Engineer: Which surface of the target does the binder cover? The target is a ParB/Sulfiredoxin domain-containing protein, and the binder is a nanobody.

Target sequence: MTNVITISSQKFLDEEIVAEKIAAEDFTVFVSPSFEIDGEEYRLMLDGHHSFAAAKEAGVEPVIIEQDGTDNDTICLLNAGNIDDFLAVNRNDCDFYDISTGRDVW

Starting nanobody: EVQLQASGGGLVQAGGSLRLSCAASGRTSSAVPYAWFRQAPGKEREFVTAIYRVSGRTSYTDSVKGRFTISRDNAKNTVYLEMNSLKPEDTAVYYCATADWYGDLDNLEEEDFDYWGQGTQVTVSS

Structure prediction before any mutation:
């Protein structure tokens, strides 16, 4: 298994939702299938940003679930090889960043 | 953009106490770790303590454990550093910092922080 860089384009968090996720022990994070840019493999966090924050706050490992086109139809762009369109339609409140380093990836 | 305003520094005798404040404003909704760093004359800026905003989990550098306490008041968007049993080696400019991402609470470094306040001078006389 290759090293896959998990990226996000969302930094906004609602404190009350994060607190609710901690209390519920809801640490499930949804990611895209992996895709390659310039020799590196990436996956995009599509949902569960508050659950990811809750996991970090609680000091526990998130549960990672990969989605497919039936879960999130923008993945159809990725399956067709349209990586740029996939990223553009999923860009939220910031540029894409590596969640393990906090640095923009491109 | 987050703006941080640090205050509360001053001159104190060894064994004394000070409380520093760091008020955050701007886009604070994404700001999740808050930390205090310090820089003594002729030294590099070093990590002192950090807190996660929602859970209140904390970490401390070894030299301040048991003497310093970080806390937060989320309603005021403010973090505090209570410094007790101060020593001359605690003399430094103290900086607060925050970031729009979670680092590893047990391994936070200066490079992990995006937003920095102006420093506040703490001077501990013997």

Analyst: It covers helical surface around target E15, V18, K56 and E57, plus loops at K11 to L13 and around T101. Every structure and change in binding here is computed, not measured. Numbering runs sequentially along each chain and follows no antibody scheme.

Engineer: With the starting design as the baseline, what do the mutations V54I, W101F and E109R do?

Analyst: Together they are predicted to be harmless but no help, so the baseline stays. In CDR2, I54 keeps valine's contacts with target E15, V18 and E57, but loses A19 and a backbone hydrogen bond to E57. In CDR3, the smaller F101 still meets target T101 and G102 but no longer S100. Binder position 109 makes no lasting contact either way.

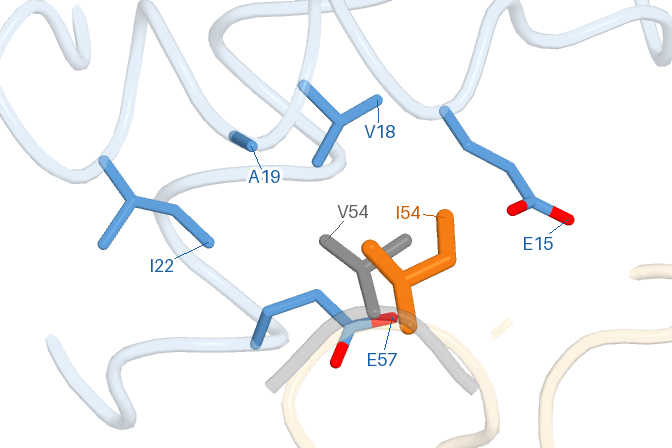
V54I beside target E15, V18, A19 and E57, with the old side chain gray, the new one orange and target residues blue. The close-ups each come from a single predicted structure, whose polar contacts are dashed; the discussion ignores those that don't recur across predictions.

Engineer: What about S55Y, W101Q and G103Y?

Analyst: That candidate is predicted to bind far more weakly, and it cannot be placed reliably on the target. In the baseline, binder S55 hydrogen-bonds to target E57, W101 lies against the target's S100 to G102 loop, and G103 grazes target K56. Tyrosines may crowd the small positions, and glutamine lacks a broad ring, but these effects cannot be separated.

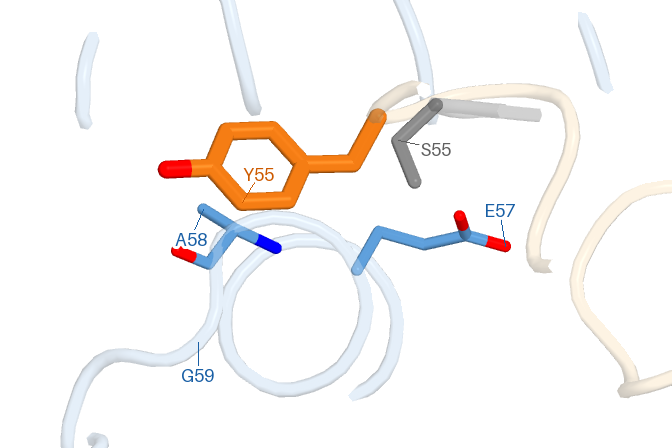
S55Y laid onto the baseline pose, near target E57, A58 and G59.

Engineer: And Y52L, S55F and R57Y, all in CDR2?

Analyst: The calculation strongly disfavors them and finds no dependable binding arrangement. Binder Y52 normally rests on target K56 and E57, while S55 hydrogen-bonds to E57 and binder R57 to the backbone of K56. Making this segment more hydrophobic probably spoils a polar fit to the end of the target helix.

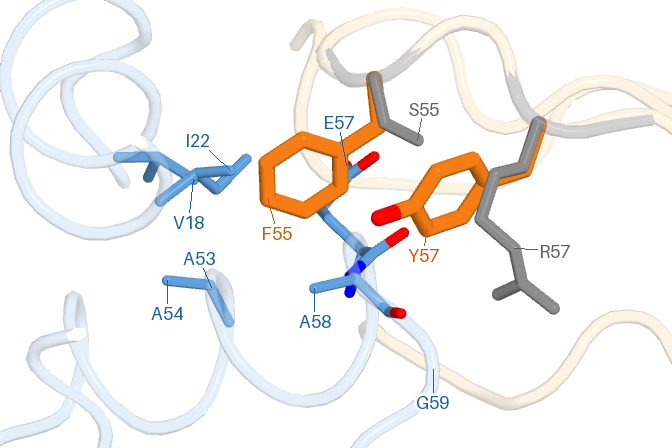
R57Y and S55F laid onto the baseline pose, near target V18, I22, E57 and A58.

Engineer: How does a candidate with R53L, Y102W and D112Y fare?

Analyst: It is predicted to bind more weakly. Binder Y102 touches target L13, A53, K56 and E57 and hydrogen-bonds to E57. Tryptophan leaves K56 and E57 and reaches target K11, M45, H49, F52 and I99. Binder positions 53 and 112 stay marginal. Some contacts appear elsewhere, but CDR1 loses its contact with target F12 and its hydrogen bond to K11. Wider reach apparently does not repay the losses.

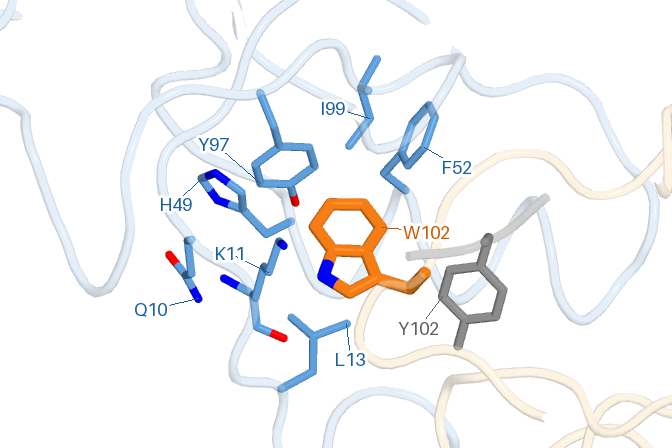
Y102W among target K11, L13, H49, F52 and I99.

Engineer: What happens when W101F is paired with G103L?

Analyst: The pair is predicted to diminish binding greatly, leaving the nanobody's position uncertain. W101F was tolerated in other company, so suspicion falls on G103L. Glycine, here just brushing target K56, allows tight spaces and backbone shapes that leucine may not.

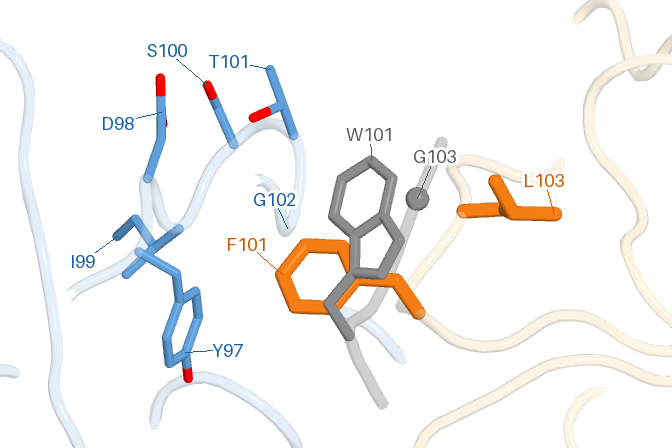
W101F and G103L with the target stretch from Y97 to G102.

Engineer: And W101L alone?

Analyst: It is predicted to be very harmful, and no trustworthy complex emerges. Tryptophan lays a flat face against target S100, T101 and G102, small residues that leave backbone accessible. Since phenylalanine can be tolerated, this loop seems to need an aromatic ring more than hydrophobicity as such.

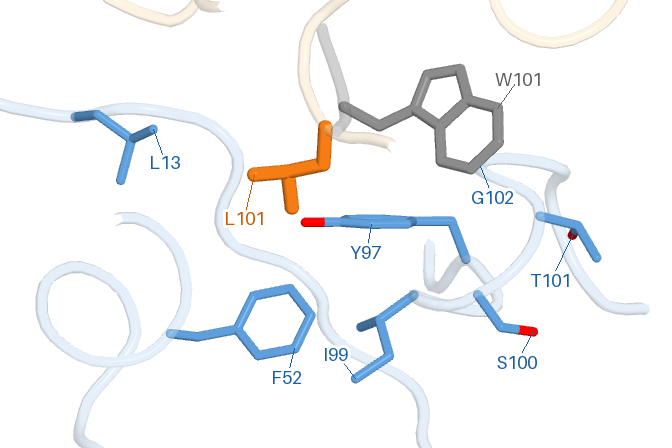
W101L near target F52, I99, S100, T101 and G102.

Engineer: What does S29A do in CDR1?

Analyst: It is predicted to boost binding and becomes the baseline. Both serine and alanine sit against target F12, and a methyl group may suit that ring better than a hydroxyl does. Binder R57 also gains a hydrogen bond to the backbone of target E57.

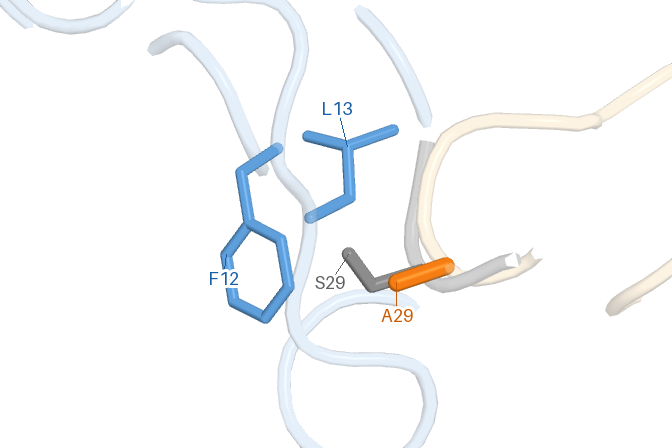
S29A beside target F12 and L13.

Engineer: What if S30T and P33A are added to that?

Analyst: The calculation favors them, and both are carried forward. Binder S30 touched target K11 and hydrogen-bonded to its backbone, whereas T30 leans on target F12. Position 33 has no stable contact, though removing proline could relax the loop. Either mutation may be responsible, and the gain comes even though binder N74 lets go of target E15, and Y102 of target L13.

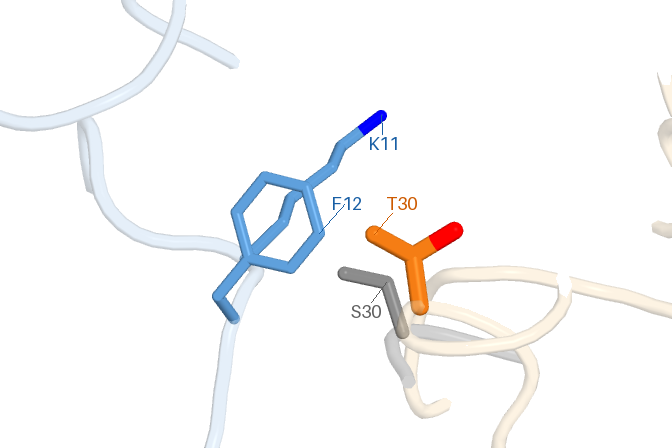
S30T beside target K11 and F12.

Engineer: How about V32Y in the same loop?

Analyst: Predicted binding is essentially unchanged, so it is not kept. Valine hardly reaches target E57, while tyrosine rests on target L13 and hydrogen-bonds to the backbones of K11 and L13. Binder Y102 regains L13 too, but A29 and T30 come off target F12, which may cancel the benefit.

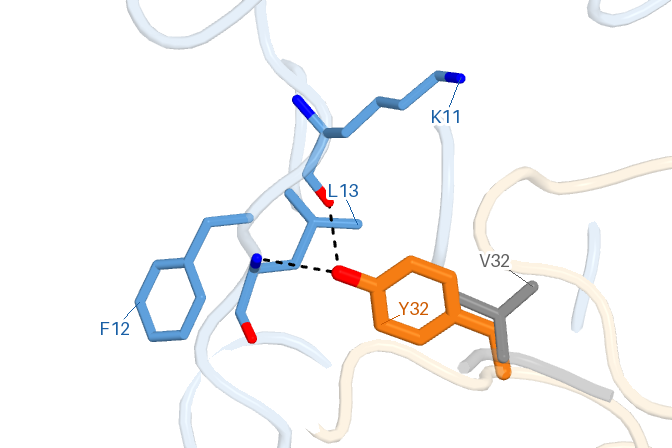
V32Y with target K11, F12 and L13.

Engineer: What do Y102F and D104E do in CDR3?

Analyst: They are predicted to diminish binding sharply, with no settled placement of the nanobody. Phenylalanine lacks the hydroxyl that binder Y102 can offer target E57, whereas D104 only skims target K56. The lost hydrogen bond is the likelier cause, though it is not isolated.

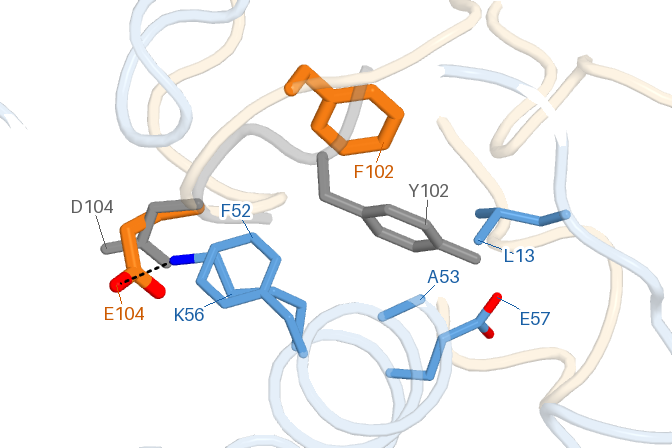
Y102F and D104E near target A53, K56 and E57.

Engineer: And the charge reversal R53E?

Analyst: It is predicted to be harmful. In the current baseline, R53 in CDR2 forms a salt bridge with target E15. Glutamate puts a negative charge beside that carboxylate, presumably turning attraction into repulsion.

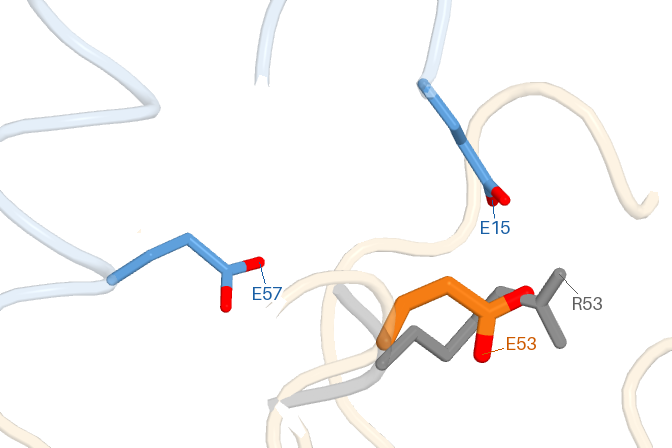
R53E with target E15 and E57.

Engineer: What comes of combining A29E, V32Y and V54I?

Analyst: This candidate is predicted to bind more tightly and becomes the baseline. Binder E29 stays against target F12, and Y32 rests on target L13 and hydrogen-bonds to its backbone. I54 covers target E15, V18 and E57, giving up A19 and the backbone bond to E57. Unlike V32Y alone, this combination holds F12 and L13 together, which may explain the gain, but no single mutation can take the credit.

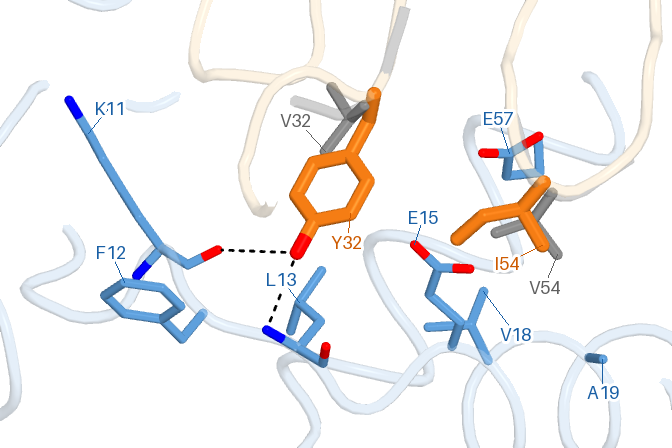
V54I and V32Y with target F12, L13, E15, V18 and E57.

Engineer: From there, what about Y52A with D100Y?

Analyst: Much weaker binding is predicted, and the complex is too uncertain to read. Alanine removes the binder ring that covers target K56 and E57, while tyrosine removes the charge behind the salt bridge from binder D100 to target K11. Either loss could matter.

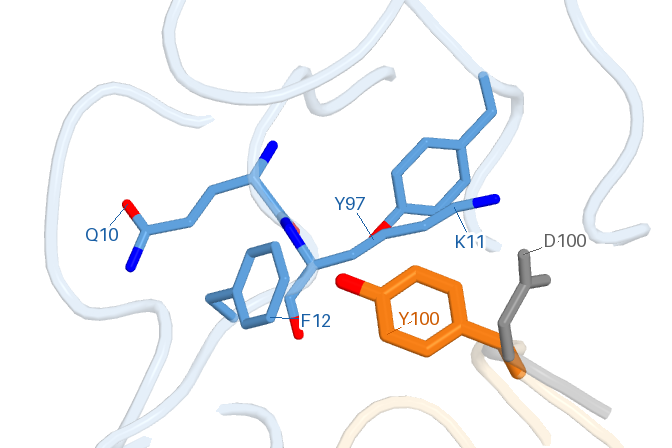
D100Y laid onto the baseline pose, near target Q10, K11, F12 and Y97.

Engineer: What does Y32F do by itself?

Analyst: It is strongly disfavored by the calculation. The ring still touches target L13, but the hydrogen bond to that residue's backbone is gone. Only a hydroxyl differs, so a ring this large seems to pay its way here only with that polar anchor.

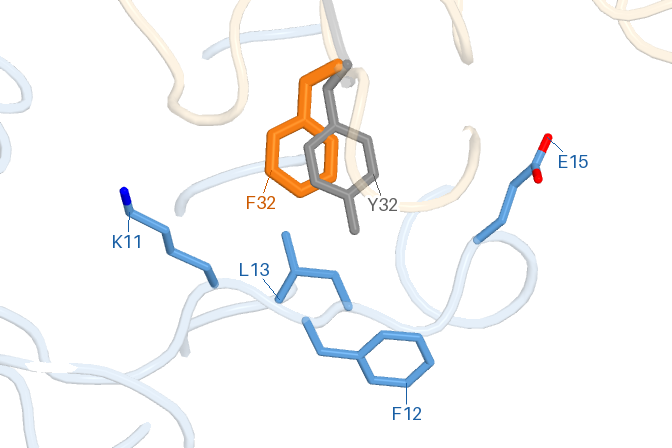
Y32F beside target K11, F12, L13 and E15.

Engineer: And I54F with E111L?

Analyst: They are predicted to diminish binding. F54 keeps target E15, V18 and E57 and even restores the backbone hydrogen bond to E57, while binder position 111 remains at the fringe of target R103. However, binder R53 loses its salt bridge to target E15, perhaps because the neighboring ring disturbs it.

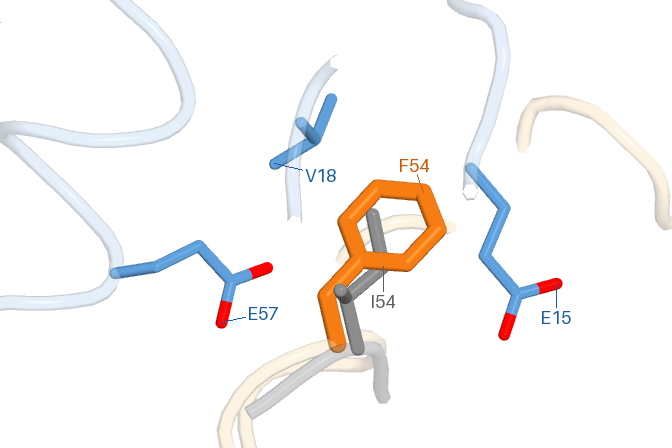
I54F against target E15, V18 and E57.

Engineer: How do T30S and Y32I fare?

Analyst: The nanobody is predicted to bind much more weakly. Binder T30 touched target K11 and F12, but serine holds neither. I32 scarcely reaches target L13 and cannot make tyrosine's hydrogen bond. Binder E29 also leaves target F12, and R57 leaves target A58. CDR1 appears to lose most of its grip.

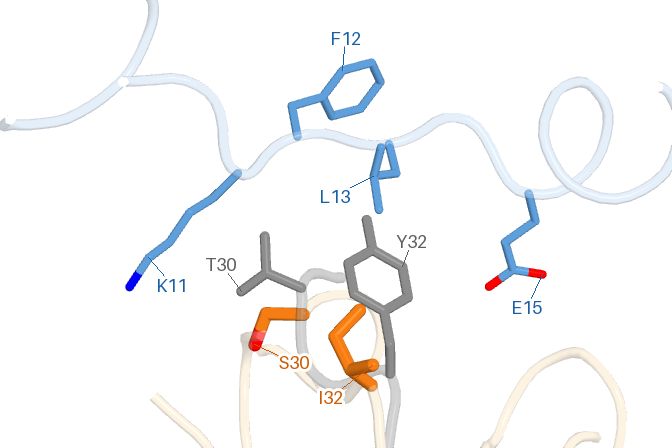
Y32I and T30S near target K11, F12 and L13.

Engineer: What about E29Q, Y52F and D104G?

Analyst: That set is predicted to be very harmful and yields no credible docking arrangement. In the baseline, E29 meets target F12, Y52 meets target K56 and E57, and D104 lightly touches K56. Glutamine and phenylalanine could plausibly do the same jobs, so the contacts do not explain so large a drop.

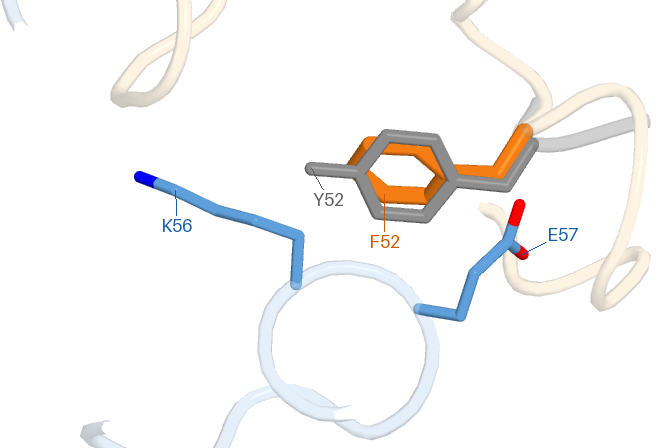
Y52F laid onto the baseline pose, beside target K56 and E57.

Engineer: And Y32M together with R57P?

Analyst: The calculation disfavors them heavily, and their contacts cannot be assigned with confidence. Methionine cannot replace the hydrogen bond from Y32 to target L13. Proline removes the arginine that bonds to the backbone of target K56 and touches A58, and it may also distort CDR2.

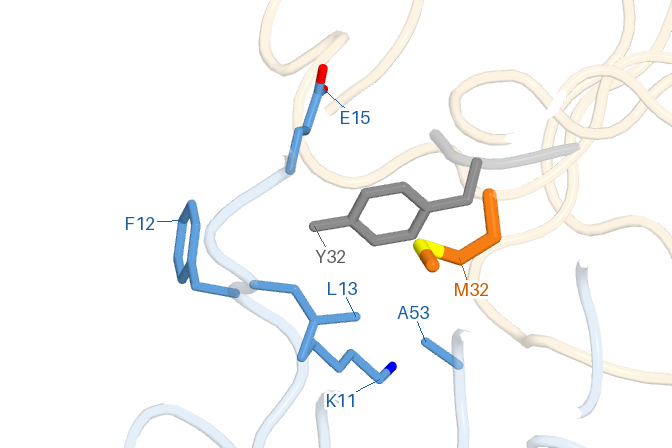
Y32M laid onto the baseline pose, near target K11, F12 and L13.

Engineer: What do Y52K, Y102I and D104L give?

Analyst: They are predicted to diminish binding severely, with no well-defined complex. Both binder tyrosines lie against target K56 and E57, and Y102 also touches A53 and hydrogen-bonds to E57. Losing both rings probably strips the cover from this helix, and lysine may be repelled by target K56. The part played by D104L is unclear.

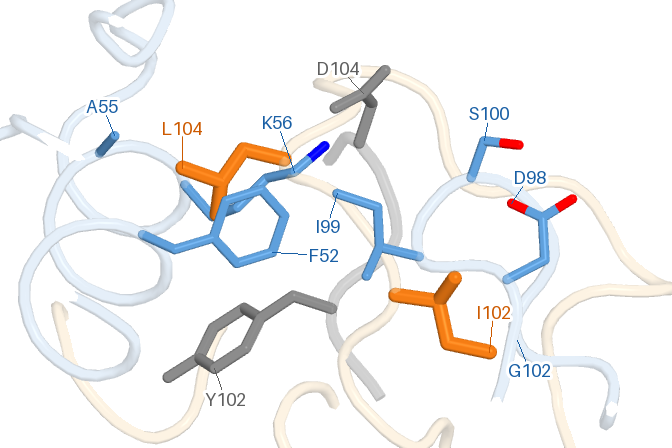
Y102I and D104L laid onto the baseline pose, near target F52, K56 and I99.

Engineer: Which design comes out best overall?

Analyst: The one carrying S29E, S30T, V32Y, P33A and V54I relative to the start, with position 29 changed by way of alanine. It is predicted to bind far more tightly than the starting nanobody, and its interface is modelled with confidence.

Final sequence: EVQLQASGGGLVQAGGSLRLSCAASGRTETAYAYAWFRQAPGKEREFVTAIYRISGRTSYTDSVKGRFTISRDNAKNTVYLEMNSLKPEDTAVYYCATADWYGDLDNLEEEDFDYWGQGTQVTVSS

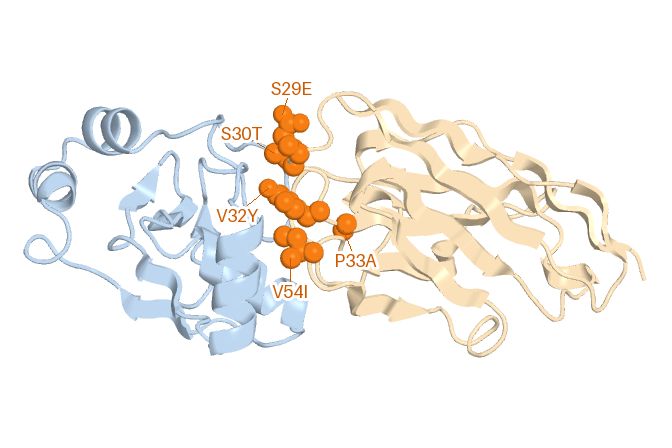
The whole final complex, with the target pale blue, the binder pale orange and side chains that differ from the start as orange spheres.

Engineer: So what does this target want from a binder?

Analyst: At the target's K11 to L13 loop, the predictions favor holding F12 and L13 at once. Binder E29 and T30 cover F12, and tyrosine at 32 supplies a hydroxyl for the L13 backbone. On the helices, they favor surrounding target E57 with tyrosines at binder 52 and 102, a small hydrogen-bonding serine at 55, and valine or isoleucine at 54, with binder R57 reaching the backbone of target K56. Much of that helix evidence comes from combined mutations, so the individual roles are less certain.

They also favor matched charges, with binder R53 facing target E15 and probably D100 facing target K11, and a broad aromatic ring at binder 101 against the target's I99 to G102 loop. The clearest things to avoid are an acid at binder 53, leucine at 101, and phenylalanine in place of Y32. Bulk at binder 55 or 103 and replacements of Y52 or Y102 appear only in disfavored candidates, so those changes are suspect as well.